Reading a mixed surface on shikimate kinase, one mutation at a time

Shikimate kinase, here from a Flavobacteriales bacterium, is the enzyme that uses ATP to phosphorylate shikimate on the route to aromatic amino acids. The site studied poses a mixed chemical problem. Greasy side chains lie close to acids and bases, so a binder must bury nonpolar surface while matching charges of both signs. The binder is a 77-residue minibinder built from three helices. Every structure and every verdict on binding below was computed, not measured, and whether any of these designs really binds is unknown.

Target sequence: MTTRASYPSNIFLIGYMGSGKTTFGKKLARVIGYRFLDMDQYIEKKVGRSIPELFEADGEGVFRTLETEALGEVVKESGQVIATGGGMPCFNDNVKLMNANGQTVYLELTPEALVSRLRQAKEVRPLVHGKDESELRAFISQHLASREKYYKQATLIYPGLNPDAEALAAALKNG
Starting binder sequence: GISREEFAALIMLAVFLFNKENEAELRERFKRRYGTTDREAFERWLDFYFEREVDYLYDHITPEEAIRALKAVRARR

A model of the two together, with the target as the first chain:
């Protein structure tokens, strides 16, 4: 009998916007030999419209129902790295469904880490006023505070700035 | 050049400033579409578009395009 690799059956990437779930997810999938799936692209292909169009036409409630239905379809397969939209973990106990069908990885991105990077970007800095920086930090902090309790239901919390796919792959083995 | 972490922050800033500069128009669009001026409903609607735009742009534009977009937002002042 042949044993499979020790990776989880599915790996779900969750986290706040700008954490690079899709870009990093593709790298991770390549490293471990899994398929990559972006939930938002899956939903858009299935319904034939962009998510903003769907939200405008039918509202958030309809979108969140479709999102959960799509997740229910996707978890029937294995061998996937799945990037999720930032809101998906926050609705319909979707994190519990993910955790029942694989391992969730929260790509943690802090407001302070993001905003401090703007001060260092020489080409951008003349375009960024201190007021803009502080207002953005406050906005992100408030928005993230309402969501973080869902993200922290992940089975693994991993730094979202400068993530290392080989290191994460190693951490996911035997887990 | 800019790092991927700086790129994420740049996109968030550009979208944040765009929405701030266009808030009155966005409120009118929301009112026309949904027949309400409810603060919480508008904020949820706006948060949805902010998230979607940031994630979309992160995957679909270059750092140079993001810098150009930020410059355009500033030039409208």

In the starting model, the binder's helix 1 laid Leu13 and Phe16 against target Leu118, Val128, Leu136 and Phe139. Helix 2 brought aromatic and charged residues to target Phe55, Asp40 and Arg147, and helix 3 sat near target Leu127. Each mutant below was compared with the baseline, meaning the best design at that point.

1. The first mutant, R4E, reversed a charge near the start of helix 1. It was predicted to be neutral, and the baseline stayed as it was. Binder Arg4 had only brushed target Thr23, and Glu4 did the same. A likely reason is that a side chain with so little contact has little influence, whatever its charge.

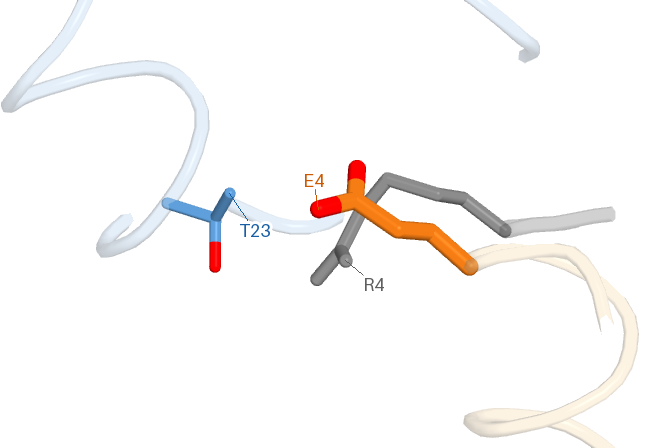
Close-up of R4E beside target Thr23, with the old side chain in gray, the new one in orange and the target in blue. Dashes in these pictures mark polar contacts in a single prediction; the description keeps to bonds found in a majority of the models.

2. Y49V replaced an aromatic residue on helix 2 with a small nonpolar one. The change was predicted to be tolerated, no better and no worse, so the baseline was kept. Binder Tyr49 had rested against target Phe55, whereas Val49 made no lasting contact. The Tyr49 contact was probably worth little in this model.

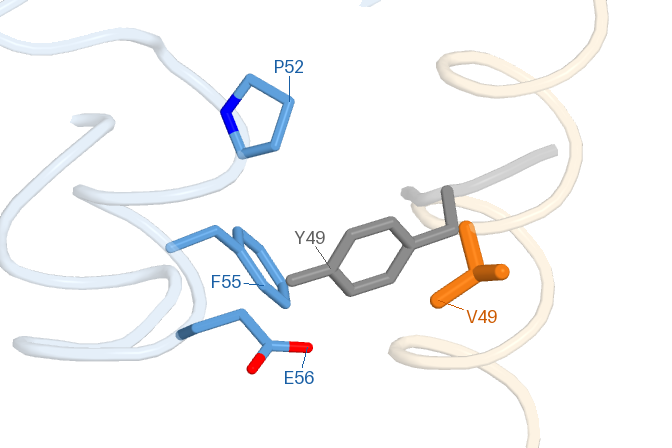
Close-up of Y49V near target Pro52, Phe55 and Glu56.

3. R44H + D55E changed both ends of helix 2. Together they were computed to be favorable, and this mutant became the new baseline. His44 lightly touched target Glu60, where Arg44 had held nothing steadily. Asp55 had packed against target Met17; Glu55 instead hydrogen-bonded to the backbone of target Gly86, though it also sat near the like-charged Asp40. The contacts pull in both directions, and the pair does not show which mutation helped.

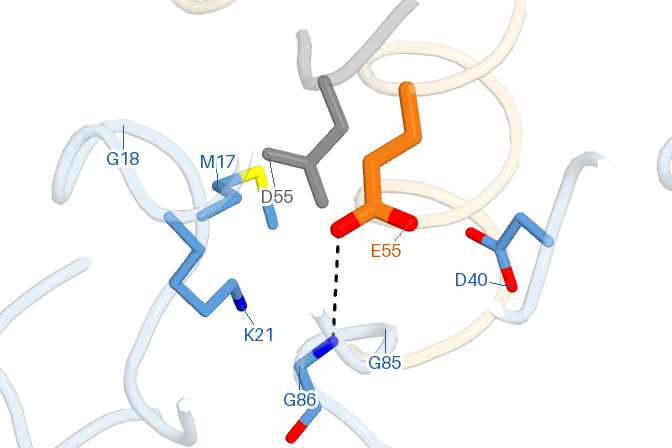
Close-up of D55E with target Met17, Gly18, Lys21, Asp40, Gly85 and Gly86.

4. K20Y + F48H + R52G altered one residue on helix 1 and two on helix 2. This mutant was predicted to be severely damaging, and the baseline was retained. The model could not place it reliably, so its new contacts are unknown. In the baseline, binder Lys20 paired with target Glu135, Phe48 packed among target Glu60, Arg64, Gly87, Phe91 and Arg147, and Arg52 paired with target Asp40. Losing two positive charges that faced acids may have contributed, but the three mutations cannot be separated.

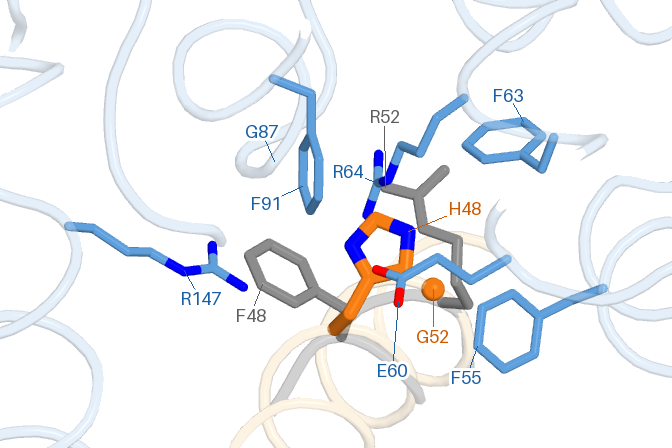
Close-up of F48H and R52G, laid onto the earlier design's pose, with target Phe55, Glu60, Phe63, Arg64, Gly87, Phe91 and Arg147.

5. Y49R returned to the middle of helix 2, this time with a positive charge. It was predicted to be neutral, leaving the baseline in place. Tyr49 had only grazed target Phe55, while Arg49 formed a salt bridge with target Glu56. Binder Arg29 lost its own salt bridge to that same glutamate, so the new pairing may simply have replaced the old one.

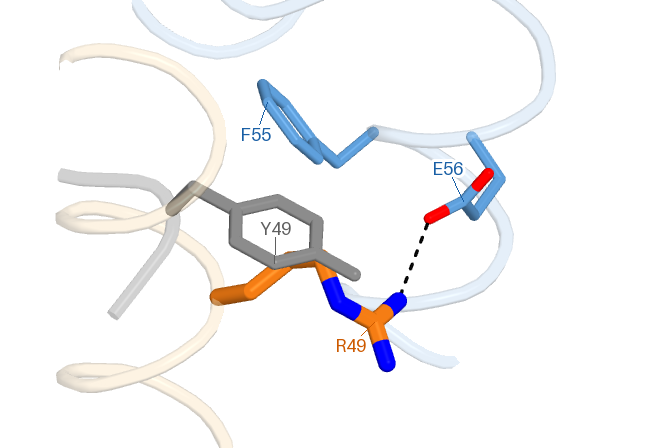
Close-up of Y49R with target Phe55 and Glu56.

6. H44I + F48W made one helix 2 position greasier and enlarged an aromatic at another. No real change was predicted, and the baseline held. Ile44 found no steady partner, where His44 had lightly touched target Glu60. Trp48 kept Phe48's neighbors Glu60, Gly87, Phe91 and Arg147 on the target, losing Arg64 and adding Cys90. One large aromatic apparently stood in well for another.

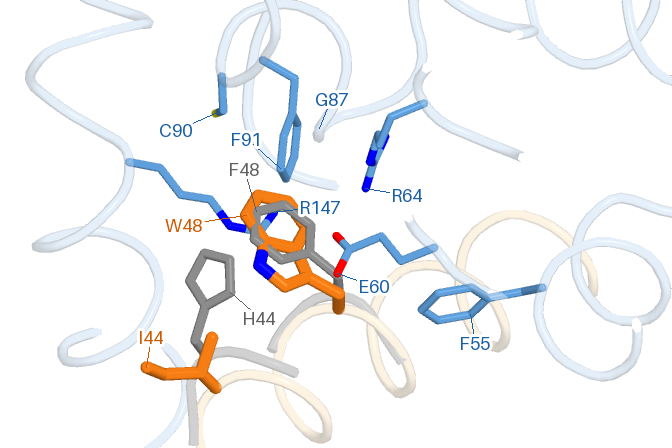
Close-up of H44I and F48W with target Phe55, Glu60, Arg64, Gly87, Cys90, Phe91 and Arg147.

7. L13V + F16Y touched the greasy face of helix 1. The pair was computed to be strongly unfavorable, and the baseline was unchanged. Val13 still met target Leu118, Val128 and Leu136, and Tyr16 still met target Glu135, Leu136 and Phe139, just as Leu13 and Phe16 had. The contact lists therefore do not explain the loss. Valine's smaller size and tyrosine's added polar group are possible causes, not separated here.

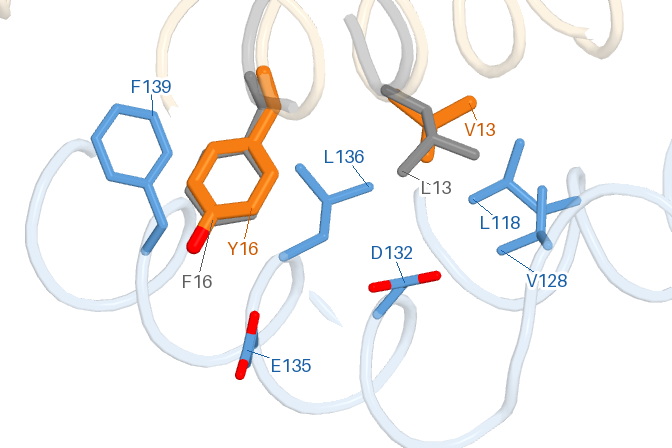
Close-up of L13V and F16Y with target Leu118, Val128, Asp132, Glu135, Leu136 and Phe139.

8. R74L swapped a charged residue on helix 3 for a nonpolar one. On its own it was predicted to be beneficial, and it became the new baseline. Arg74 had hydrogen-bonded to the backbone of target Leu127 and packed on target His129; Leu74 gave up both and packed on Leu127 itself. The likely reason is that a greasy side chain suits a leucine neighbor better than a charged one does.

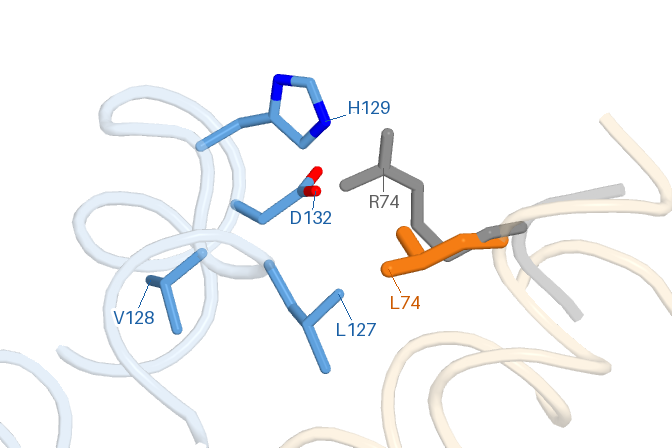
Close-up of R74L with target Leu127, Val128, His129 and Asp132.

9. D47E + D59K lengthened one acid on helix 2 and reversed the charge of another. The combination was predicted to be advantageous and was carried forward as the baseline. Glu47 kept Asp47's contact with target His143 and added Phe139. Asp59 had sat near target Asp38, a like charge, whereas Lys59 formed salt bridges with target Asp38 and Asp40. Replacing repulsion with attraction is a plausible source of the gain, although D59K was not tested alone.

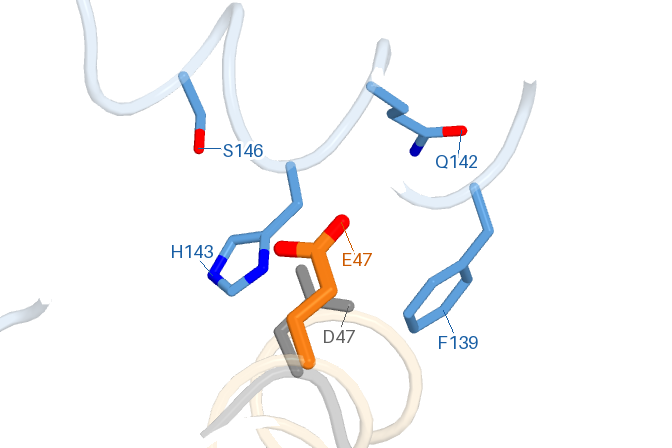
Close-up of D47E with target Phe139, Gln142, His143 and Ser146.

10. R4Q + F16V + E53Q spread three mutations over helices 1 and 2. The mutant was computed to be unfavorable, so the baseline did not move. Gln4 gained a hydrogen bond to target Thr23, and position 53 had no steady target contact before or after. Val16 still reached target Glu135, Leu136 and Phe139, but it is smaller than phenylalanine and not aromatic. That may be where the loss arose, though the trio leaves it unproven.

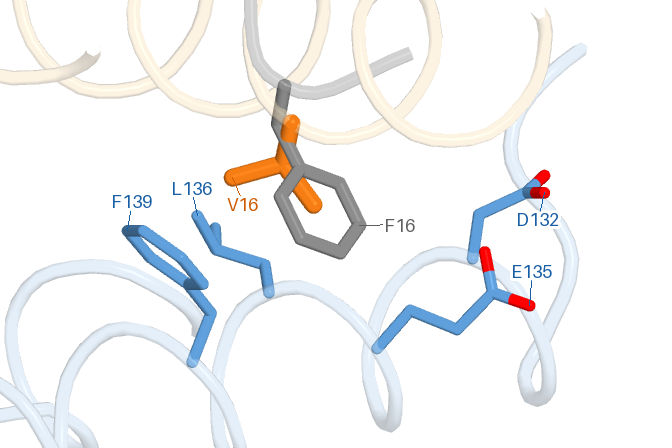
Close-up of F16V with target Asp132, Glu135, Leu136 and Phe139.

11. L17R + E51K + R77L changed helix 1, helix 2 and the binder's tail. A large deleterious effect was predicted, and the baseline stood. No reliable pose emerged, so only the old contacts can be described. Leu17 had packed on target Asp132, Arg77 had paired with that aspartate, and Glu51 had formed a salt bridge with target Arg147. Lysine at 51 would put like charges together, one possible contributor among three.

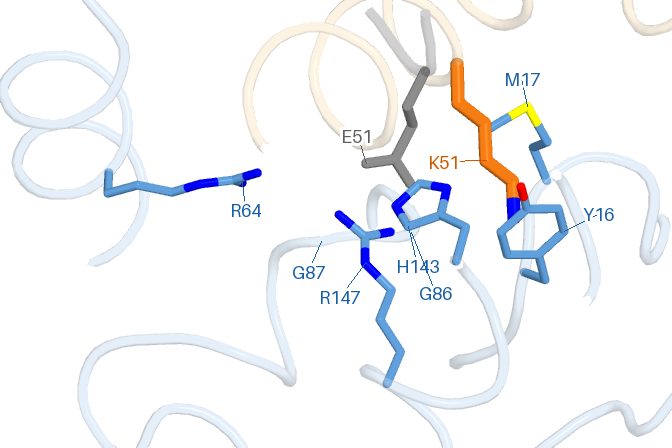
Close-up of E51K, laid onto the earlier design's pose, with target Tyr16, Met17, Arg64, Gly86, Gly87, His143 and Arg147.

12. I2L + Y49R + E53Y combined a loop mutation with two on helix 2. This mutant was predicted to be beneficial and became the baseline. Leu2 packed on target Val124, where Ile2 had met Ala121. Arg49 exchanged Tyr49's packing on target Phe55 for a salt bridge with Glu56. Tyr53 packed on target Pro52 and Phe55 and hydrogen-bonded to Glu56, where Glu53 had held nothing steadily. Y49R alone had been neutral on an earlier baseline, so the others, or the combination, may matter more.

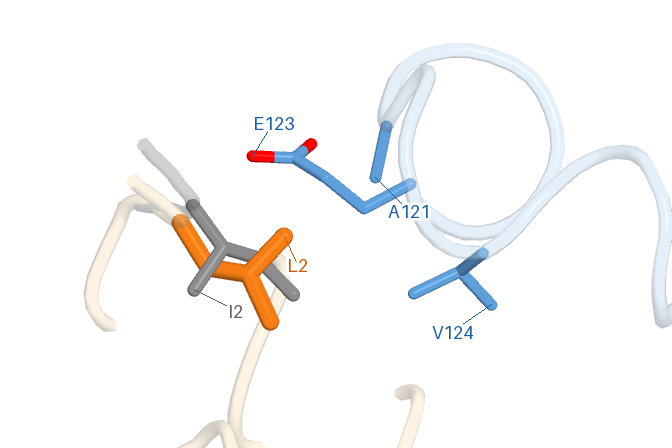
Close-up of I2L with target Ala121, Glu123 and Val124.

13. E5K reversed a charge on helix 1. It was predicted to be tolerated, with no clear gain or loss, and the baseline remained. Both Glu5 and Lys5 packed on target Arg117, and Lys5 added a hydrogen bond to the backbone of target Ser19. That bond may have been offset by placing a positive charge near Arg117.

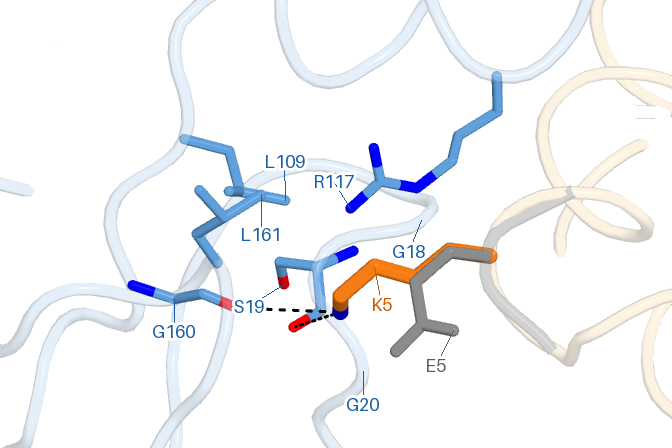
Close-up of E5K with target Gly18, Ser19, Gly20, Leu109, Arg117, Gly160 and Leu161.

14. E55D shortened the acid on helix 2. The prediction was neutral, and the baseline stayed put. Asp55 lost Glu55's salt bridge with target Lys21 and its contact with Gly85, but kept its packing on Met17 and its hydrogen bond to the backbone of Gly86. Both acids sat near target Asp40. The retained contacts may explain why the shorter side chain was accepted.

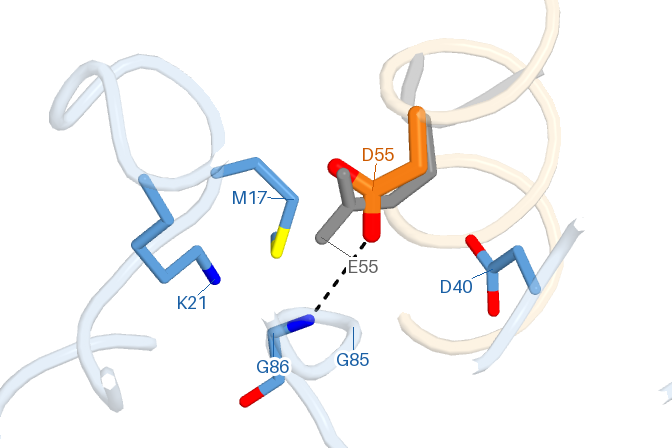
Close-up of E55D with target Met17, Lys21, Asp40, Gly85 and Gly86.

15. A8V + R49L placed larger nonpolar bulk on helix 1 and removed a charge from helix 2. The pair was predicted to be damaging, and the baseline was kept. Val8 packed on target Gly18, which Ala8 had merely grazed. Leu49 had no steady contact, so Arg49's salt bridge with target Glu56 was gone. That lost charge pairing may have contributed, but the two mutations were not separated.

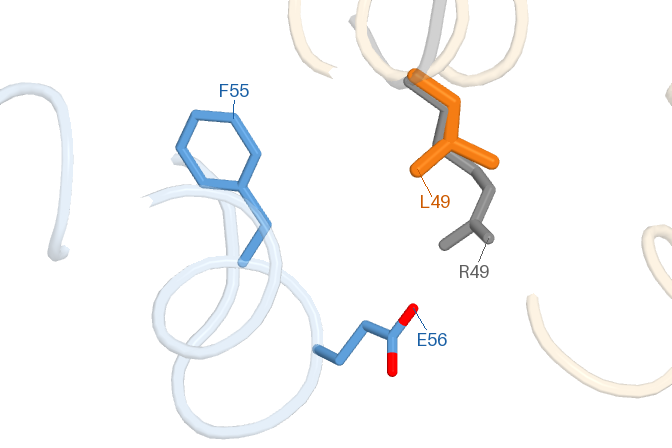
Close-up of R49L with target Phe55 and Glu56.

16. R29K + R52K exchanged one positive residue for another on helices 1 and 2. The pair was predicted to be neutral, and the baseline was not replaced. Lys29 formed a salt bridge with target Glu56, which Arg29 had only skimmed. Lys52 preserved Arg52's salt bridge with target Asp40 and its packing on Ile51, Phe55 and Phe63. Keeping the charge probably kept most of what mattered.

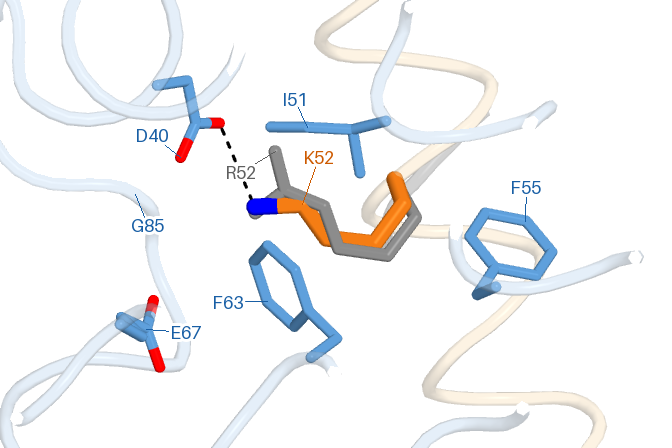
Close-up of R52K with target Asp40, Ile51, Phe55, Phe63, Glu67 and Gly85.

The overall best design was therefore the mutant from paragraph 12, which carried I2L, R44H, D47E, Y49R, E53Y, D55E, D59K and R74L. It was predicted to be far better than the start.

Final binder sequence: GLSREEFAALIMLAVFLFNKENEAELRERFKRRYGTTDREAFEHWLEFRFERYVEYLYKHITPEEAIRALKAVLARR

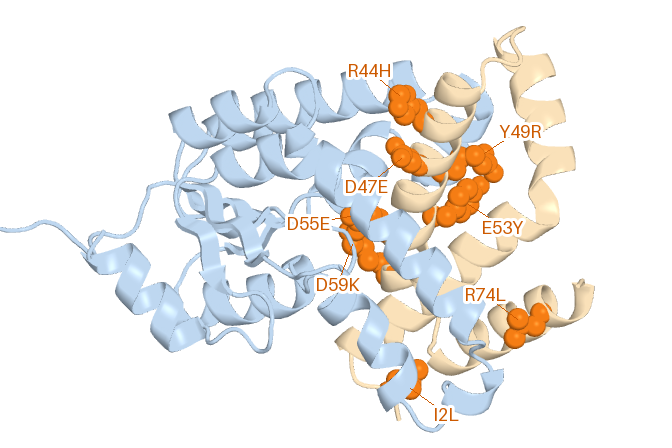
The whole final complex, with the target in pale blue, the binder in pale orange and the side chains that differ from the start as orange spheres.

What does this target want from a binder? The predictions favor a greasy face on helix 1, with leucine at 13 and phenylalanine at 16 against target Leu118, Val128, Leu136 and Phe139. Every mutant that altered position 16 fared worse, though never with that change alone. Leucine at 74, beside target Leu127, has the clearest support because it was tested by itself.

Helix 2 appears to need charges matched to their surroundings. A positive residue at 52 suits target Asp40, and lysine at 59 suits Asp38 and Asp40. An acid at 51 fits near target Arg64 and Arg147, and at 55 either acid was accepted. A large aromatic at 48 looks sound, since phenylalanine and tryptophan scored alike, and tyrosine at 53 came with a gain shared by two other mutations.

Positions 5 and 49 were more forgiving: charge reversal at 5 was neutral, as were valine and arginine in place of tyrosine at 49. The predictions advise against placing like charges together, trimming or polarizing the greasy face of helix 1, and removing the positive charge at 52, while leaving open how much each of these costs alone.